# Substitutions in a nanobody against a protein adenylyltransferase

The target is a protein adenylyltransferase from Methanocorpusculum sp., possibly a single domain of it.

Target sequence: MRDHVLSLLAEHIQEIRTRFGIDTLQLFGSVSRGEDTPLSDIDLLYTFQPGALSLEHVAGLEDYLEDLFERRVDLVSRKWINPYFRDTVLREAISV

Starting nanobody, numbered sequentially along the chain: EVQLVESGGGLVQAGGSLRLSCVASGIIRNVNFMAWYRQPPGNERDWVATIFKEEIGYADSVKGRFTVSRDNAKNTLYLQMNSLEPEDTATYYCWDFRYEIWGQGTLVTVSS

Predicted complex (target, then binder):
């Protein structure tokens, strides 16, 4: 699943940046570790271009990605990564 | 439209207990990526505890005294605070990592 997810994100990254104001995306969680199941969510870390953060952009991107992958996508802010989990999440994160 | 609403704050004596609630609504459909922060008077906002999918983490200063739980059927995150100390006096906020949304805060005052 990991390579398929990364390939599909790479194909769409310019549209994602332009349409939703995204600066960076990184894959993390079970998919990034190769520990995913058929029921696993796709977990992504995001940052926004300056001034682009909005609920509409986050919700819109979430819908776009869930349609693209036909499964649940969890978008998590990289800027506000939980201090307790920061090292673990960032160590496994894979840049798109 | 209101996305996160904290409640349950108040005045309590040292050694006492409080249970805070954070009700999520609107775009926030579950409480699986949430945190509690607190801001003592005149200080910066400090991390307290987090639910991150199936994992729960606590700041060292509250470990063993505070417990986070959730009820996704009610879209509600809880913070059970026991053995409260004057140093726990702060405004407590819930936070959603997915949408970068803060609640309005609920004040907890612990008197000696």
């Amino acid at each position: 699943m990991r390579d398929h997810v990364l390939s599909l994100l790479a194909e769409h990254i310019q549209e994602i940046r332009t349409r939703f104001g995204i600066d960076t995306l990184q894959l993390f969680g079970s998919v990034s570790r190769g520990e995913d199941t058929p029921l696993s969510d796709i977990d992504l870390l995001y940052t926004f271009q300056p001034g682009a953060l909005s609920l509409e952009h986050v919700a819109g991107l979430e819908d776009y990605l869930e349609d693209l992958f036909e499964r649940r996508v969890d978008l998590v802010s990289r800027k506000w990564i939980n201090p307790y989990f920061r090292d673990t999440v960032l160590r496994e994160a894979i840049s798109v | 439209e209101v996305q996160l609403v904290e409640s349950g704050g108040g005045l309590v004596q040292a050694g006492g207990s409080l249970r805070l609630s954070c009700v999520a609504s609107g775009i926030i459909r579950n409480v699986n990526f949430m945190a509690w922060y607190r801001q003592p008077p005149g200080n910066e906002r400090d991390w307290v505890a987090t639910i991150f999918k199936e994992e729960i983490g606590y700041a060292d200063s509250v470990k063993g005294r505070f417990t986070v739980s959730r009820d996704n059927a009610k879209n509600t995150l809880y913070l059970q605070m026991n053995s409260l100390e004057p140093e726990d006096t702060a405004t407590y906020y819930c936070w959603d990592f997915r949408y970068e949304i803060w609640g309005q805060g609920t004040l907890v005052t612990v008197s000696s």

Every structure here is computed, and the effect of each substitution is inferred from predictions rather than measured.

## F to H at position 97, Y to F at position 99

Problem: In the binder's CDR3, F97 packs against target W80 and N82, while Y99 touches target V58 and hydrogen-bonds to E62. Should F to H at position 97 with Y to F at position 99 weaken predicted binding?

Solution: No, it stays about the same, and the starting sequence remains the working design. H97 loses W80 but keeps a backbone hydrogen bond to target S77. F99 keeps V58 and loses E62, which forms a salt bridge with binder R29, perhaps in compensation.

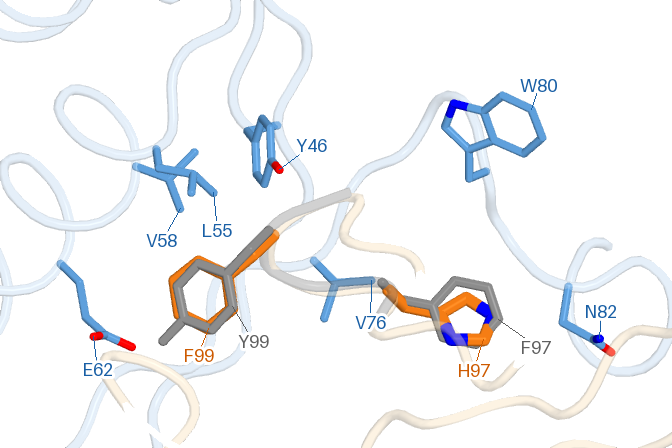
F to H at position 97 and Y to F at position 99 near target V58, E62, W80 and N82, with old side chains gray, new ones orange and target residues blue. Each close-up shows one of several predicted models, with close polar atoms joined by dashes; the text goes by what most predictions agree on, which may be fewer bonds.

## E to D at position 54

Problem: Binder E54, in CDR2, has no steady contact with the target. What is the call on E to D at position 54: keep, cut or indifferent?

Solution: Indifferent; predicted binding is flat, so E54 stays. D54 makes no steady contact either, and shortening a side chain that touches nothing probably matters little.

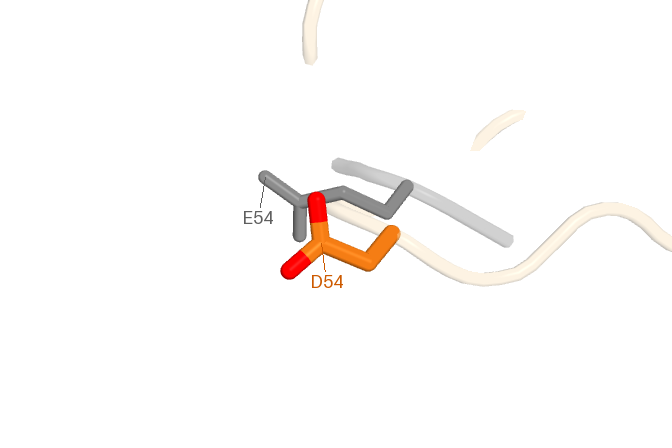
E to D at position 54, with no target residue near enough to draw.

## F to L at position 52

Problem: Binder F52, in CDR2, rests on a hydrophobic patch of target F28, F85 and V89. Does F to L at position 52 improve predicted binding?

Solution: No, it is roughly neutral, and F52 stays. Leucine reaches only F85, which suggests that the ring's other contacts are dispensable in this design.

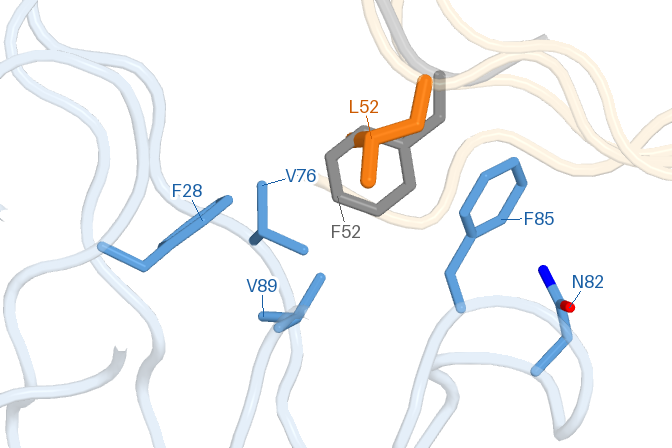
F to L at position 52, beside target F28, F85 and V89.

## T to S at position 50, I to V at position 101

Problem: Binder T50, in CDR2, hydrogen-bonds to target N82 and packs against N82 and F85. I101, in CDR3, touches target L55. With T to S at position 50 and I to V at position 101, would the modelled grip loosen?

Solution: No, it is predicted to tighten, and this variant becomes the working design. S50 keeps the hydrogen bond and F85, while V101 has no steady contact. Binder V2 now meets L55 and binder F52 reaches target V76, though binder I27 leaves target A59. Smaller side chains may let the surfaces settle together, but neither substitution can be credited alone.

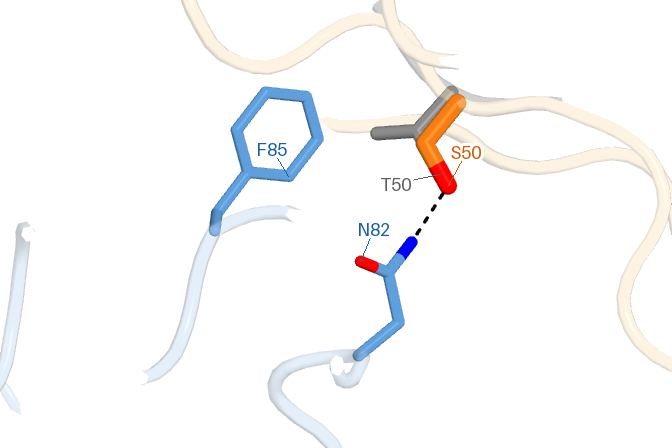
T to S at position 50, beside target N82 and F85.

## Y to V at position 99

Problem: Binder Y99 now lies against L55 and V58 on a target helix and hydrogen-bonds to E62. Would Y to V at position 99 give a stronger or weaker predicted binder?

Solution: Weaker, so Y99 stays. Valine still touches L55 and V58 but loses E62, and binder E100 loses its hydrogen bond to target Y46. The earlier variant with F99 tolerated both losses, so the missing ring is the likelier cause.

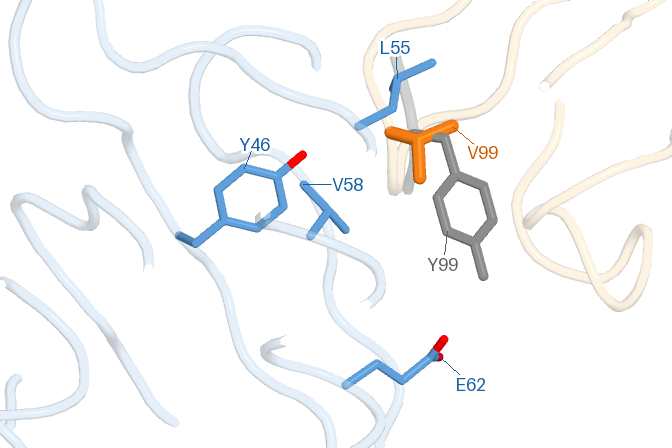
Y to V at position 99, beside target L55, V58 and E62.

## S to T at position 50, E to D at position 100

Problem: Binder S50 contacts target N82 and F85. E100, in CDR3, hydrogen-bonds to target Y46, S77 and W80 and packs against L53. Good or bad for predicted binding: S to T at position 50 with E to D at position 100?

Solution: Bad, and both are dropped. T50 regains its original contacts, but D100 only packs against W80, and binder F97 loses its backbone bond to S77. Aspartate, one carbon shorter, probably cannot reach glutamate's partners, although threonine may share the blame.

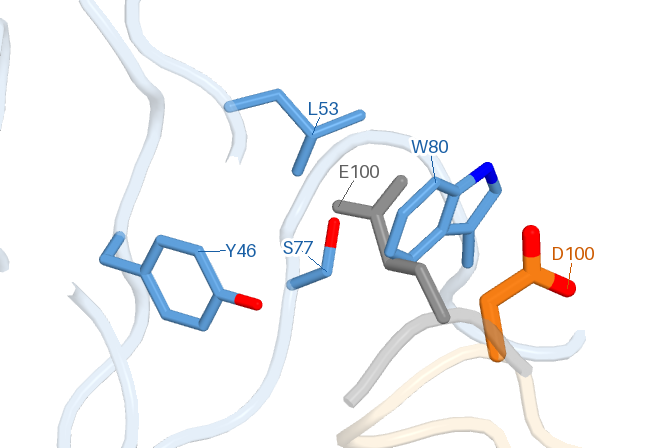
E to D at position 100, beside target Y46, L53, S77 and W80.

## E to P at position 55, Y to F at position 99

Problem: Binder E55, in CDR2, touches target F85, and Y99 contacts target L55, V58 and E62. Should E to P at position 55 with Y to F at position 99 be expected to bind worse than the working design?

Solution: Yes, predicted binding is worse, and neither is kept. P55 still touches F85, and F99 loses only the bond to E62. Since F99 was tolerated in another pairing, proline's rigid backbone is a suspect, though this variant cannot separate the two.

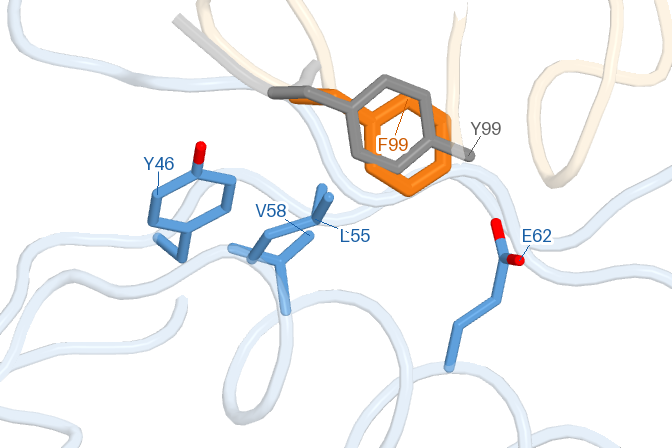
Y to F at position 99, beside target L55, V58 and E62.

## F to Y at position 33

Problem: Binder F33, in CDR1, lies on D74 and V76 of a target strand. Keep, cut or indifferent: F to Y at position 33?

Solution: Keep; predicted binding improves, and Y33 joins the working design. The ring holds both contacts while its new hydroxyl hydrogen-bonds to target D43. The gain likely comes from pairing a donor with that carboxylate while preserving the packing.

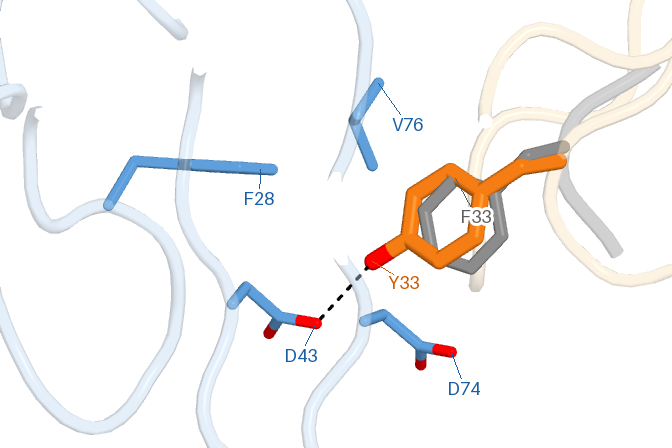
F to Y at position 33, beside target D43, D74 and V76.

## R to F at position 98

Problem: Binder R98, in CDR3, forms a salt bridge with target D74, packs along L75 and V76, and hydrogen-bonds through its backbone to Y46. Does R to F at position 98 improve predicted binding?

Solution: No, it makes predicted binding far worse, so R98 stays. The variant cannot be placed on the target with confidence, leaving no contacts to interpret. Plausibly, a neutral ring is a poor partner for acidic D74.

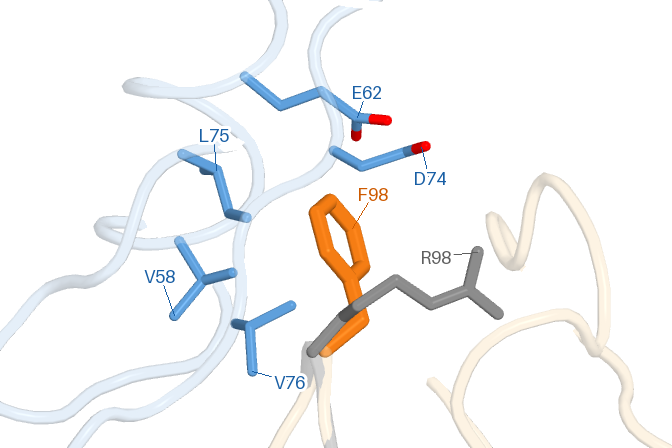
R to F at position 98, beside target D74, L75 and V76.

## G to K at position 57

Problem: Binder G57, in CDR2, just grazes target Y84 and F85. Would G to K at position 57 cost the binder its modelled grip?

Solution: Yes, the predicted grip loosens greatly, and G57 stays. No reliable arrangement of the complex emerges. There may be no room for lysine beside those rings, or the binder may need glycine's backbone freedom.

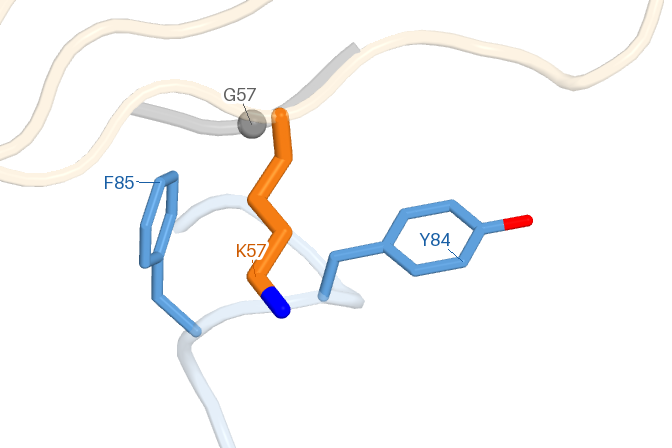
G to K at position 57, beside target Y84 and F85.

## S to T at position 50, E to D at position 100, alongside Y33

Problem: With Y33 in place, binder S50 touches target F85, and E100 still bonds to target Y46, S77 and W80. Would S to T at position 50 with E to D at position 100 now give a stronger or weaker predicted binder?

Solution: Much weaker, and both are dropped again. T50 adds a hydrogen bond to target N82, but D100 loses all three of glutamate's. Binder F52 and F97 also leave target V76 and W80, respectively. The shorter acid is again the likelier culprit.

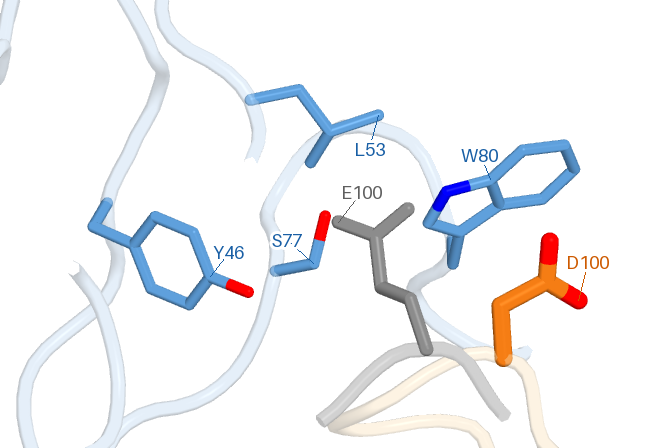
E to D at position 100, near target Y46, L53, S77 and W80.

## S to E at position 50

Problem: Binder S50 sits against target F85, close to N82. Is S to E at position 50 good or bad for predicted binding?

Solution: Very bad, so S50 stays. E50 packs against both N82 and F85, so lost contacts do not explain the result. Burying a larger, charged group without a positive partner may be the cost.

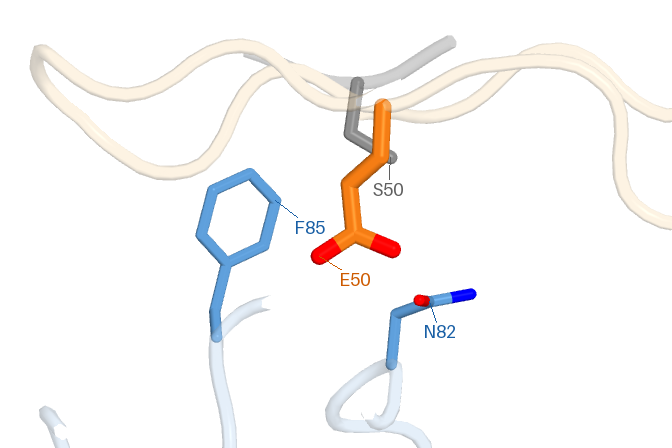
S to E at position 50, beside target N82 and F85.

## N to T at position 30, Y to I at position 99

Problem: Binder N30, in CDR1, only brushes target R72 and D74, while Y99 contacts target L55, V58 and E62. Should N to T at position 30 with Y to I at position 99 weaken predicted binding?

Solution: Yes, by a wide margin, and neither is kept. T30 brushes only R72. I99 keeps L55 and V58 but loses E62, and binder E100 loses its bond to target Y46 and its contact with L53. This echoes valine, suggesting that a branched side chain cannot replace the ring, though T30 may contribute.

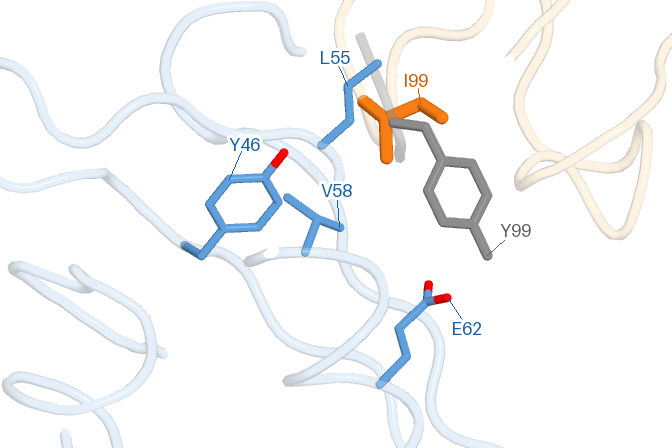
Y to I at position 99, beside target L55, V58 and E62.

## E to R at position 55

Problem: Binder E55 touches only F85, on a target helix. What is the call on E to R at position 55: keep, cut or indifferent?

Solution: Keep; predicted binding improves greatly, and R55 enters the working design. Arginine packs against target F85 and V89, hydrogen-bonds to T88 and forms a salt bridge with E92. It also nears the like charge of target R33, but binder E54 now pairs with that residue. A long chain with a positive tip appears to suit a helix offering hydrophobic surface and then an acid.

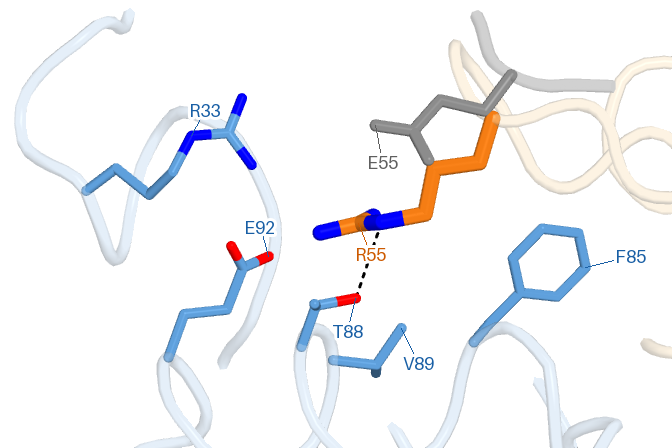
E to R at position 55, beside target R33, F85, T88, V89 and E92.

## Y to N at position 99

Problem: Binder Y99 still covers target L55 and V58 and bonds to E62. Does Y to N at position 99 improve predicted binding?

Solution: No, it makes predicted binding far worse, and Y99 stays. Asparagine hardly reaches the helix, and binder framework residues Y37 and W47 lose hydrogen bonds to target N82. A small polar group probably leaves the hydrophobic surface poorly covered.

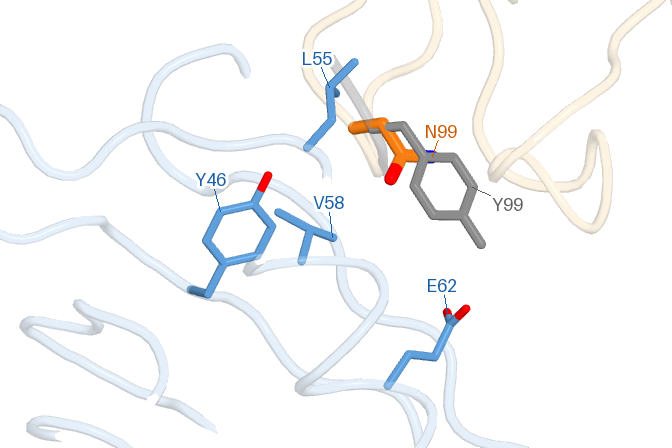
Y to N at position 99, beside target L55, V58 and E62.

## R to A at position 55

Problem: Binder R55 spans target F85, T88, V89 and E92. With R to A at position 55, would the modelled grip loosen?

Solution: Yes, it is predicted to loosen sharply, so R55 stays. Alanine retains only F85, and the salt bridge from binder E54 to target R33 disappears. Arginine's benefit therefore seems to come from its own contacts, beyond simply removing glutamate's charge.

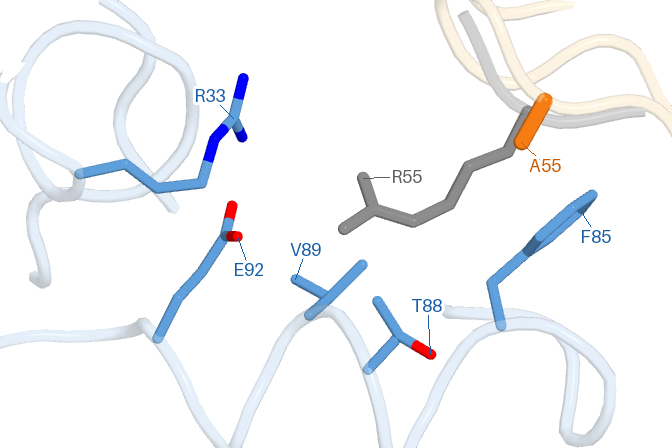
R to A at position 55, beside target R33, F85, T88, V89 and E92.

## R to W at position 98

Problem: Binder R98 pairs with target D74, lies along L75 and V76, and bonds through its backbone to Y46. Would R to W at position 98 give a stronger or weaker predicted binder?

Solution: Far weaker, so R98 stays. Tryptophan keeps the backbone bond and L75 and touches target E62, but loses D74 and V76. As with phenylalanine, aromatic bulk apparently cannot replace a flexible, positive side chain.

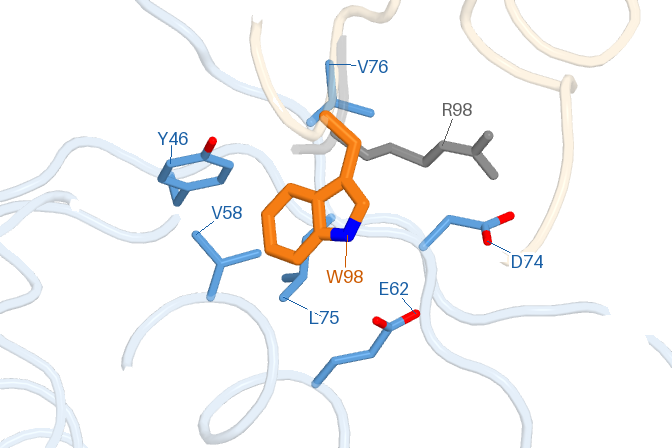
R to W at position 98, beside target E62, D74, L75 and V76.

## E to T at position 100

Problem: Binder E100 hydrogen-bonds to target Y46, S77 and W80 and touches L53. Good or bad for predicted binding: E to T at position 100?

Solution: Bad, and E100 stays. Threonine, like aspartate, only packs against W80. Both are polar but short, which suggests that this site depends on reach.

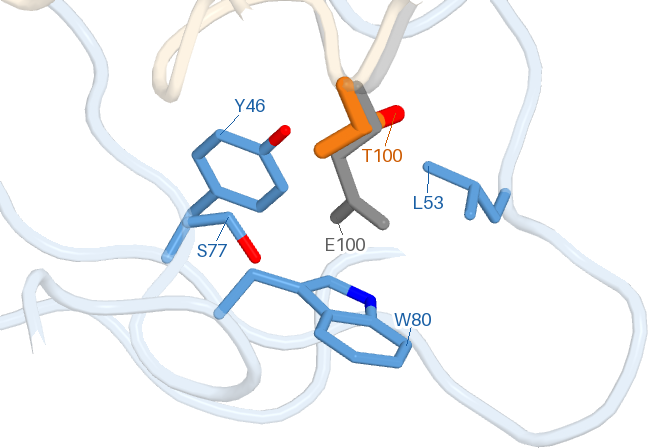
E to T at position 100, beside target Y46, L53, S77 and W80.

## The resulting design

The best design carries F to Y at position 33, T to S at position 50, E to R at position 55 and I to V at position 101. Its interface is modelled with confidence, and it is predicted to bind far better than the starting nanobody.

Final sequence: EVQLVESGGGLVQAGGSLRLSCVASGIIRNVNYMAWYRQPPGNERDWVASIFKERIGYADSVKGRFTVSRDNAKNTLYLQMNSLEPEDTATYYCWDFRYEVWGQGTLVTVSS

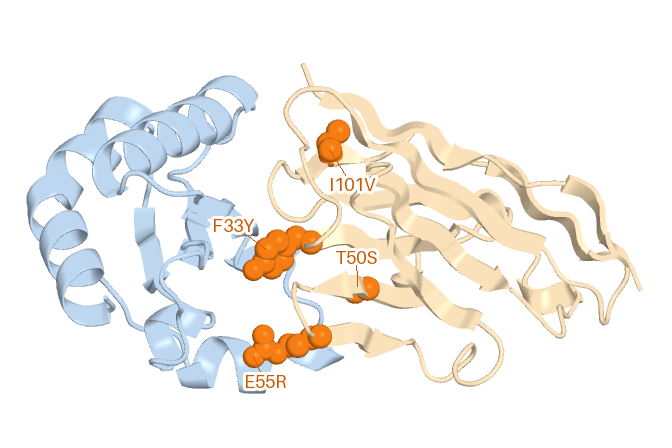
The whole final complex, with the target pale blue, the binder pale orange and side chains that differ from the start as orange spheres.

## What this target wants from a binder

The predictions favor long, positive side chains facing two target acids: binder R55 reaching across F85 and V89 to E92, and binder R98 pairing with D74. They favor tyrosine at binder position 33, to cover target V76 and bond to D43, and an aromatic ring at position 99 over target L55 and V58. Position 100 appears to need glutamate's length to reach target Y46, S77 and W80. Beside target N82, Y84 and F85, they favor small residues, serine at binder position 50 and glycine at 57.

Binder positions 52 and 54 look more forgiving, though each was varied only once, before R55 arrived. The predictions argue against rings at 98, small or branched residues at 99, short side chains at 55 and 100, and large charged ones at 50 and 57.